# Nanobody mutations against UPF0235 protein A2V86_14375

The target was the bacterial UPF0235 protein A2V86_14375.

Target sequence: MENIILKVYLQPRSSKNEIVGPYRDGIKVKVTAPPVDEKANEALIRFLSKELGIPPSQVEIIKGQRSREKTLSISGIKNLVDLPNSSKCLDFKGKIH

Starting nanobody, numbered sequentially: EVQLVESGGGLVQAGGSLRLFCAASGFTISGYNLAWLRQAPGKRREWVAMISEGGRLDYADSVKDRFTISRDNAKNTVSLQMNSLKPEDTAIYFCAAMKYIPGTFIIQVFHWGQGTQVTVSS

Predicted starting complex, target first:
Amino acid sequence: MENIILKVYLQPRSSKNEIVGPYRDGIKVKVTAPPVDEKANEALIRFLSKELGIPPSQVEIIKGQRSREKTLSISGIKNLVDLPNSSKCLDFKGKIH
Amino acid sequence: EVQLVESGGGLVQAGGSLRLFCAASGFTISGYNLAWLRQAPGKRREWVAMISEGGRLDYADSVKDRFTISRDNAKNTVSLQMNSLKPEDTAIYFCAAMKYIPGTFIIQVFHWGQGTQVTVSS
Repeated sequence: MENIILKVYLQPRSSKNEIVGPYRDGIKVKVTAPPVDEKANEALIRFLSKELGIPPSQVEIIKGQRSREKTLSISGIKNLVDLPNSSKCLDFKGKIH
Repeated sequence: EVQLVESGGGLVQAGGSLRLFCAASGFTISGYNLAWLRQAPGKRREWVAMISEGGRLDYADSVKDRFTISRDNAKNTVSLQMNSLKPEDTAIYFCAAMKYIPGTFIIQVFHWGQGTQVTVSS
């Protein structure tokens, strides 16, 4: 099964759920949930799985459960062109082949 | 043909040590970031350790100072020395070979091992 690993910088207690776009070495994601680790993590997983059209079980936080800087494993995605706003996610490194 | 094969797992008492090995065949590890992840019963996979192609190290906080990842490009292996083992370290341990997709921050996992069981008794 193909997996990708992606760093997410999570901002809780926002006005809406939103993939903001490229940020540092990953993407920035806003969620409305409060900054309680469990609630923010659940909101992130639900939001990204919905945006990607995949079951929540295919979005895993593999590092940073207690941190706003998280590392995610996303299964069932073959490359980043399958992600919502994939062009925005690709631009901050410059080029995609 | 192409595979990663873990070994060295087993049963050990708390406070003990184990050394896991992961041997690659059908490809060379020199161009890959190599990682160990683990999955305890009923839990999701979690990060344990990574060593980049250039030798940079990254450890989960829970294993820092107890585990040491290393690579041997000449022997095409990666290993995980696990000291001061605790019952919460009980899991199936997987090695993985991964690379950044060129021009992105996305890491693609190219190869997964089948896993080796580590059981730490109290």

All structures and binding effects described here were predicted by computation, and none was measured.

## Mutant 1: I106Y

The CDR3 mutation I106Y decreased predicted affinity. The nanobody's Ile106 had rested against target Ile4 and Leu80, whereas the tyrosine mutant could not be placed reliably. That aliphatic patch probably suited a compact hydrocarbon better than a large ring with a polar hydroxyl. The starting design remained the parent sequence.

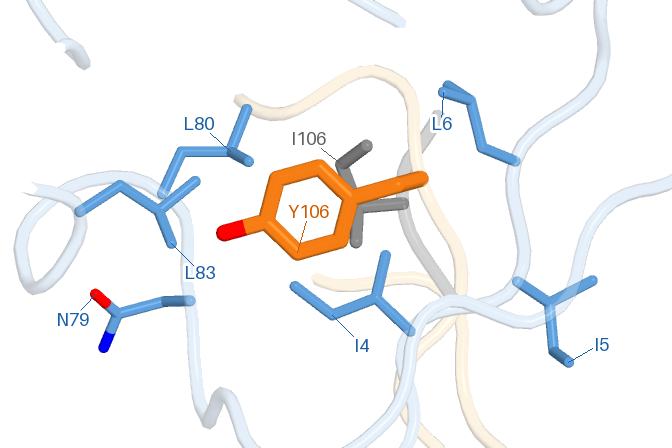
I106Y is shown near target Ile4, Leu6 and Leu80, with the old side chain in gray, the new one in orange and target residues in blue. Only one of the repeated predictions is pictured each time, with dashes for its possible hydrogen bonds; the text goes by what most predictions agree on, which may be fewer bonds.

## Mutant 2: G103L

G103L, also in CDR3, was expected to reduce affinity greatly and was dropped. Gly103 had only grazed target Gly94 and Lys95, and leucine left no dependable model of the complex. With so little contact to lose, the cost may have come from crowding or from restricting the loop's backbone.

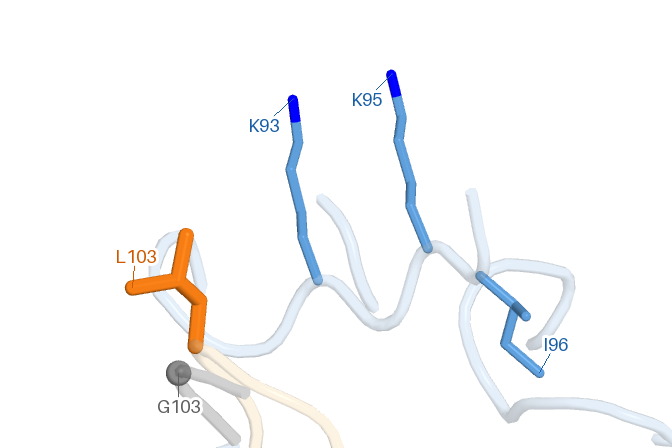
G103L is shown beside target Lys93, Lys95 and Ile96.

## Mutant 3: Q108R

With Q108R in CDR3, predicted affinity increased. Gln108 had hydrogen-bonded to target Glu2, while arginine lay against target Lys78, bringing two positive charges close together. Elsewhere in the loop, Ile101 gained contact with target Asn79 and Phe105 with target Gly94.

Like charges repel, so the added packing may have outweighed an electrostatic cost, although the contacts did not settle this. Q108R was carried into the parent sequence.

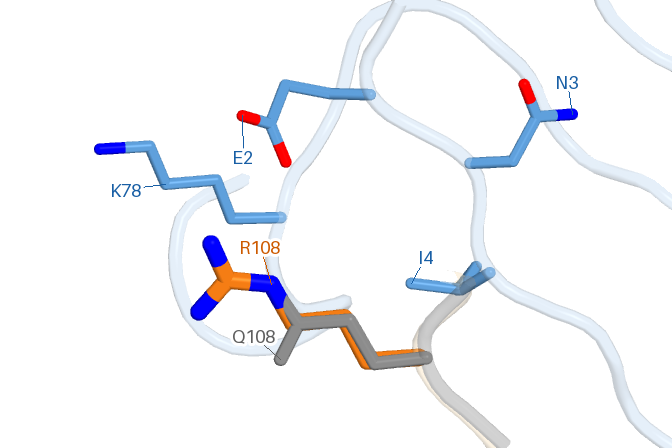
Q108R is shown with target Glu2, Asn3, Ile4 and Lys78.

## Mutant 4: G103Y

Predicted affinity decreased with G103Y, so glycine stayed. In the parent sequence, this CDR3 residue lightly brushed target Gly94 and Ile96, and the mutant gave no trustworthy binding arrangement. Both an aliphatic and an aromatic replacement had now lost ground, suggesting that the loop needed glycine's small size or flexibility.

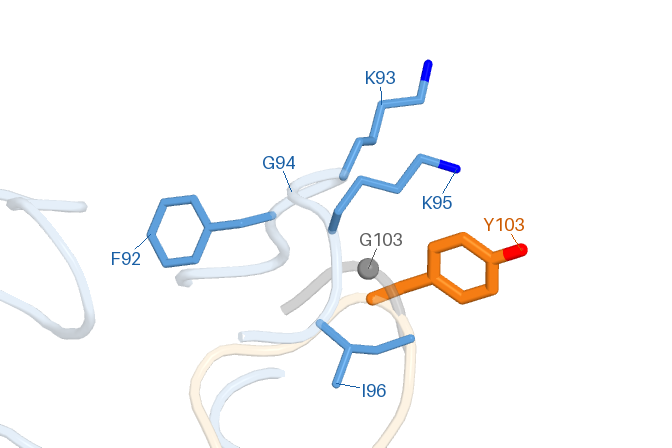
G103Y is shown alongside the target stretch from Phe92 to Ile96.

## Mutant 5: T104I

T104I sharply decreased predicted affinity and was not kept. Thr104 of CDR3 had made only glancing contact with target Phe92, Lys95 and Ile96, and the mutant's position on the target was uncertain. Isoleucine preserves threonine's branching but adds bulk and removes the hydroxyl. Either could have mattered, but the sparse contacts did not explain so large a loss.

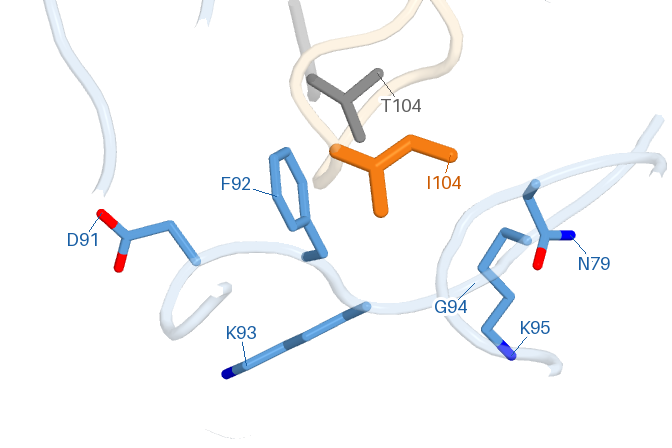
T104I is shown near target Asn79, Phe92 and Lys95.

## Mutant 6: Y100P

Y100P left predicted affinity essentially unchanged. Neither tyrosine nor proline at this CDR3 position made lasting contact with the target, which may be why such a drastic swap was tolerated. The nanobody's Phe105 lost its contact with target Gly94 at no evident cost. The parent sequence kept Tyr100.

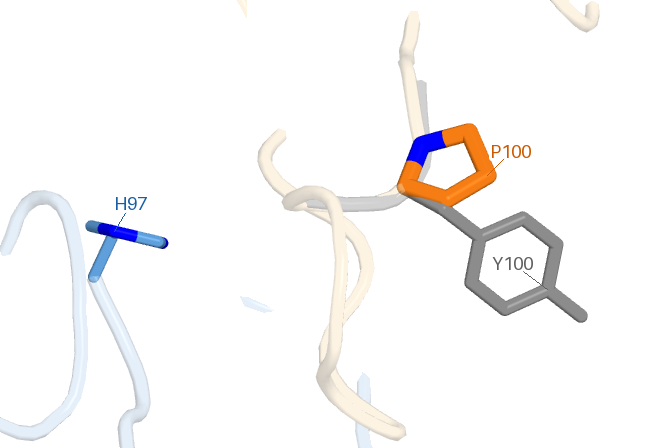
Y100P is shown with target His97.

## Mutant 7: R108W

R108W was expected to reduce affinity severely. Arg108 in CDR3 had leaned against target Lys78, but no convincing complex emerged with tryptophan. A rigid indole was perhaps harder to accommodate than the flexible, polar chain of arginine or glutamine. Arginine was retained.

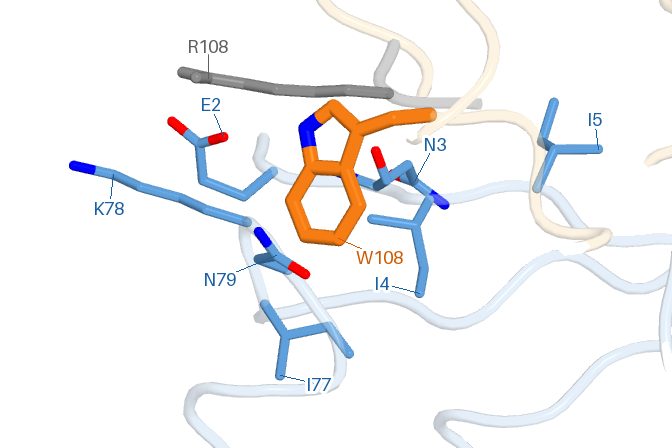
R108W is overlaid on the parent sequence's pose, near target Glu2, Ile4 and Lys78.

## Mutant 8: D58E

The CDR2 mutation D58E decreased predicted affinity. Aspartate and glutamate both formed a salt bridge with target Lys63, so the charge pair survived. The contact losses were in CDR3, where Phe105 parted from target Gly94 and Arg108 from target Lys78. Holding the bridge with a side chain one methylene longer may have shifted how the nanobody sat. Asp58 stayed in the parent sequence.

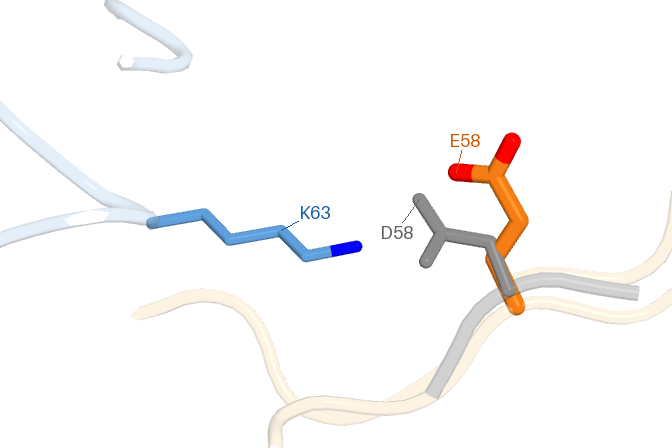
D58E is shown with target Lys63.

## Mutant 9: I107L

I107L in CDR3 was expected to enhance affinity and joined Q108R in the parent sequence. Both isomers nestled against Ile5, on a target strand, and formed a backbone-to-backbone hydrogen bond with it. The differences lay elsewhere: framework Trp47 gained contact with target Thr71, CDR3 Thr104 settled against target Phe92, and framework Trp112 lost its hydrogen bond to target Asn3.

Moving the side chain's branch one carbon farther from the backbone may have eased the overall fit while preserving the strand pairing.

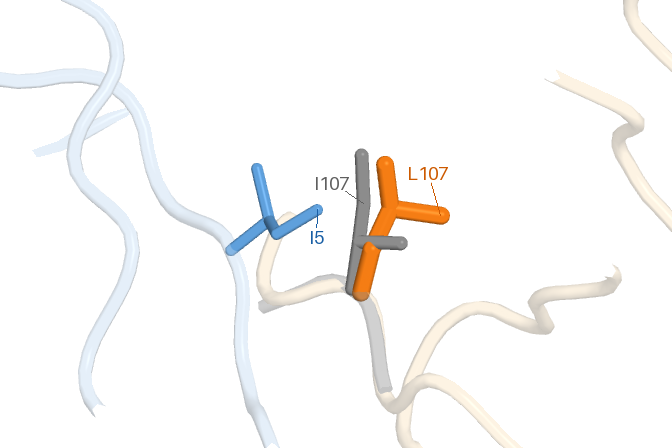
I107L is shown beside target Ile5.

## Mutant 10: R108W with Leu107 present

R108W, repeated in the updated parent sequence, decreased predicted affinity. This time the tryptophan could be placed, and it lay against target Glu2, Ile4 and Ile96 instead of Lys78. Meanwhile, the nanobody's Ile101 lost contact with target Asn79, and its Phe105 with target Gly94 and Lys95. The ring apparently found partners at the expense of the rest of CDR3, and Arg108 was again kept.

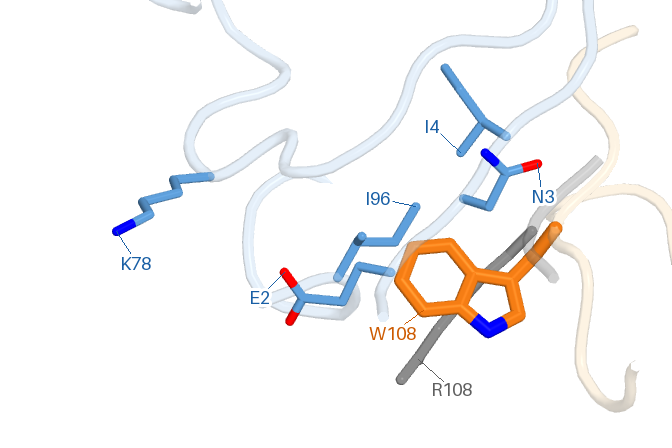
R108W is shown among target Glu2, Ile4, Lys78 and Ile96.

## Mutant 11: L107H

Predicted affinity decreased steeply with L107H, which was discarded. Leu107 of CDR3 had engaged target Ile5 through both backbone and side chain, whereas the histidine mutant had no well-defined bound position. A polar imidazole was probably a poor partner for that hydrocarbon side chain.

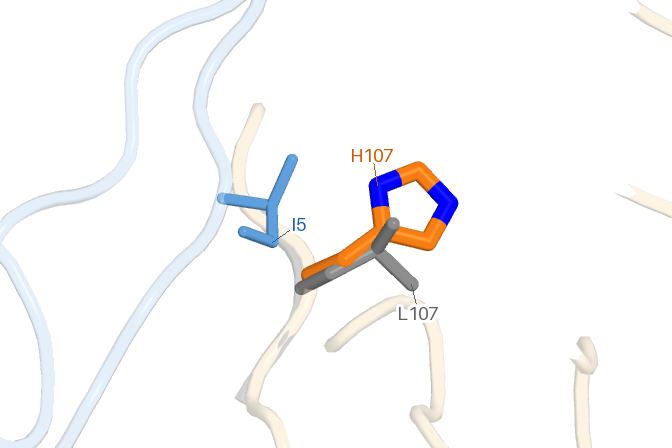
L107H is shown next to target Ile5.

## Mutant 12: L107W

L107W was expected to reduce affinity by a wide margin, so leucine remained. No reliable complex was obtained to show what became of its contacts with target Ile5. Tryptophan offers plenty of nonpolar surface, so the result suggested that size and shape mattered here as well as hydrophobicity.

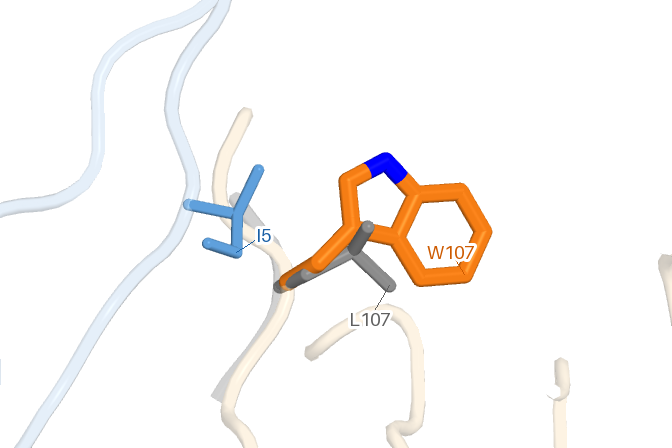
L107W is shown with target Ile5.

## Mutant 13: L107P

L107P brought a large decrease in predicted affinity and was set aside. The mutant's binding geometry was unresolved, but chemistry offered a plausible reason. Proline lacks an amide hydrogen and constrains the backbone, so it could have disrupted the pairing between the nanobody's residue 107 and target Ile5, besides giving up leucine's reach.

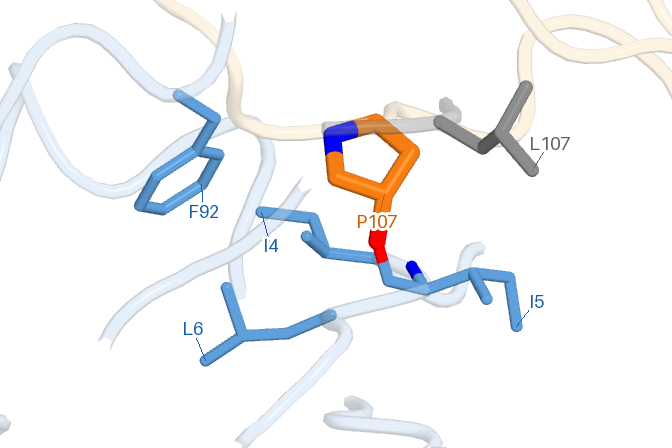
L107P is shown near target Ile4, Ile5, Leu6 and Phe92.

## Mutant 14: F105P

F105P in CDR3 increased predicted affinity and was added to the parent sequence. Phe105 had spread across target Arg24, Asp25, Phe92, Gly94, Lys95 and Ile96, while proline covered a smaller patch of target Asp25, Gly26 and Phe92.

Elsewhere on the nanobody, Tyr59 gained a backbone hydrogen bond to target Lys63, and Ile106 reached target Leu6. Its Arg108 and Trp112 stopped resting against target Lys78 and Asn3, respectively. Proline may have held the loop in a shape that seated Ile106 better, making up for the lost aromatic surface.

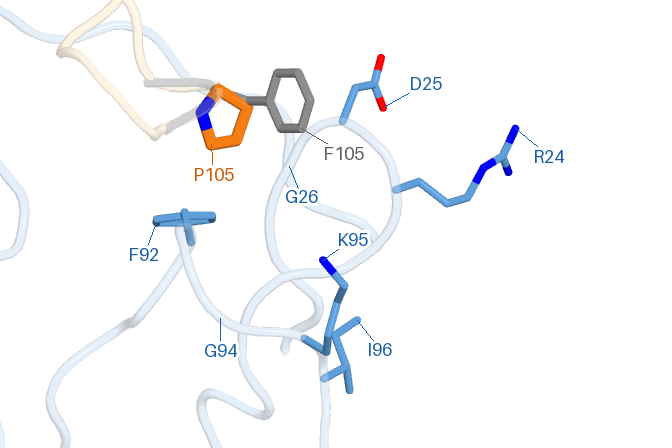
F105P is shown with target Arg24, Asp25, Gly26 and Phe92.

## Mutant 15: D58G

With D58G in CDR2, predicted affinity decreased drastically. The salt bridge to target Lys63 disappeared, glycine made no persistent contact, and the nanobody adopted a different pose. Together with D58E, this suggested that both the charge and the length of Asp58 helped position the binder. The mutation was not carried forward.

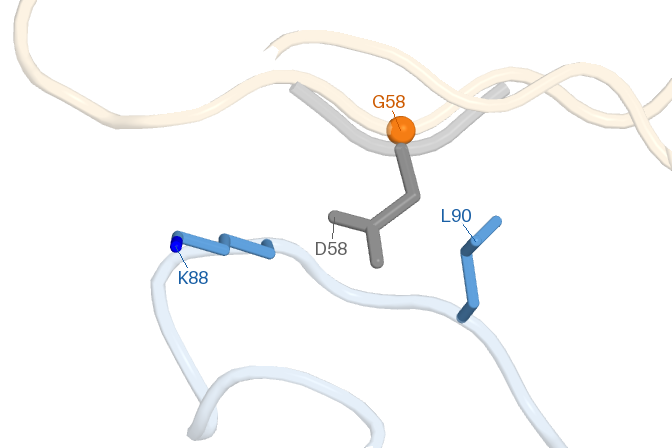
D58G is shown with the earlier binder overlaid on the new pose, near target Lys88 and Leu90.

## Mutant 16: Y59Q

Y59Q made no appreciable difference to predicted affinity. Tyr59 in CDR2 had made a backbone hydrogen bond to target Lys63, whereas glutamine only skimmed that residue. The bond therefore seemed to contribute little, and the parent sequence kept tyrosine.

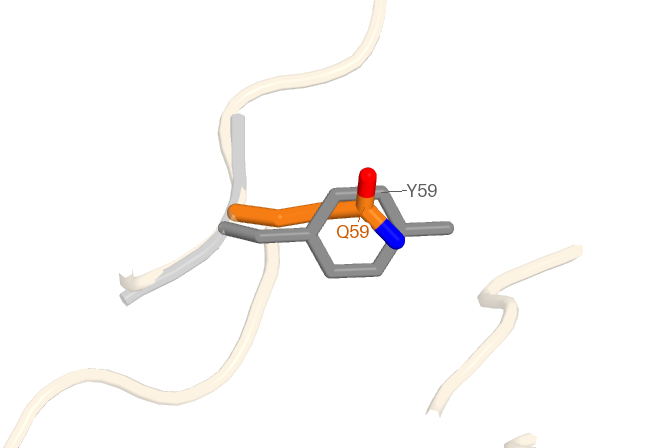
Y59Q is shown alone, with no target residue close enough to draw.

## The design carrying F105P, I107L and Q108R

The best design overall combined these three CDR3 mutations, and its predicted affinity was far higher than that of the starting nanobody.

Final sequence: EVQLVESGGGLVQAGGSLRLFCAASGFTISGYNLAWLRQAPGKRREWVAMISEGGRLDYADSVKDRFTISRDNAKNTVSLQMNSLKPEDTAIYFCAAMKYIPGTPILRVFHWGQGTQVTVSS

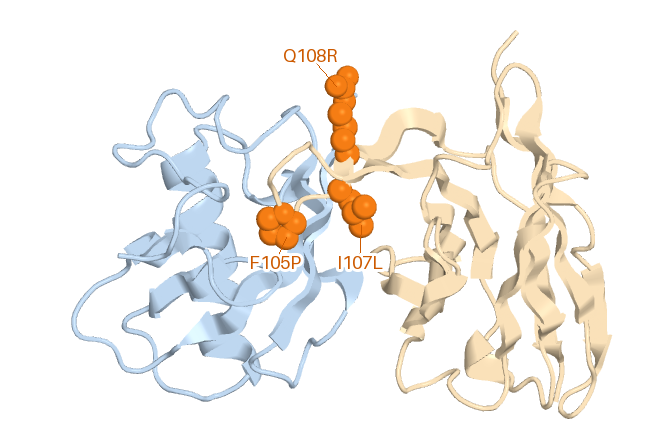
The whole final complex is shown with the target in pale blue, the nanobody in pale orange, and the F105P, I107L and Q108R side chains as orange spheres.

## What the predictions favored against this target

The predictions favored a CDR3 that paired with the target's N-terminal strand, with backbone hydrogen bonds from Leu107 to target Ile5 and from Val109 to target Asn3. Medium-sized aliphatic side chains suited this stretch. Leucine did best at binder position 107, and Ile106 fitted against target Ile4, Leu6, Leu80 and Phe92. Nearby in the loop, the preferred residues were glycine at 103, threonine at 104, proline at 105 and arginine at 108, despite its closeness to target Lys78.

Outside CDR3, the modelled interface called for a short acidic side chain at binder position 58, facing target Lys63. Framework Arg45 formed a salt bridge with target Glu60, and framework Trp47 paired with the backbone of target Ile62, although neither was tested by mutation. Binder positions 59 and 100 each tolerated the one replacement tried.

For the binder, the predictions argued against adding bulk at 103 or 104, placing aromatic rings at 106 through 108, and lengthening or removing the side chain of Asp58. Proline depended on location: it was favored at 105, just before the paired stretch, and strongly disfavored within it at 107.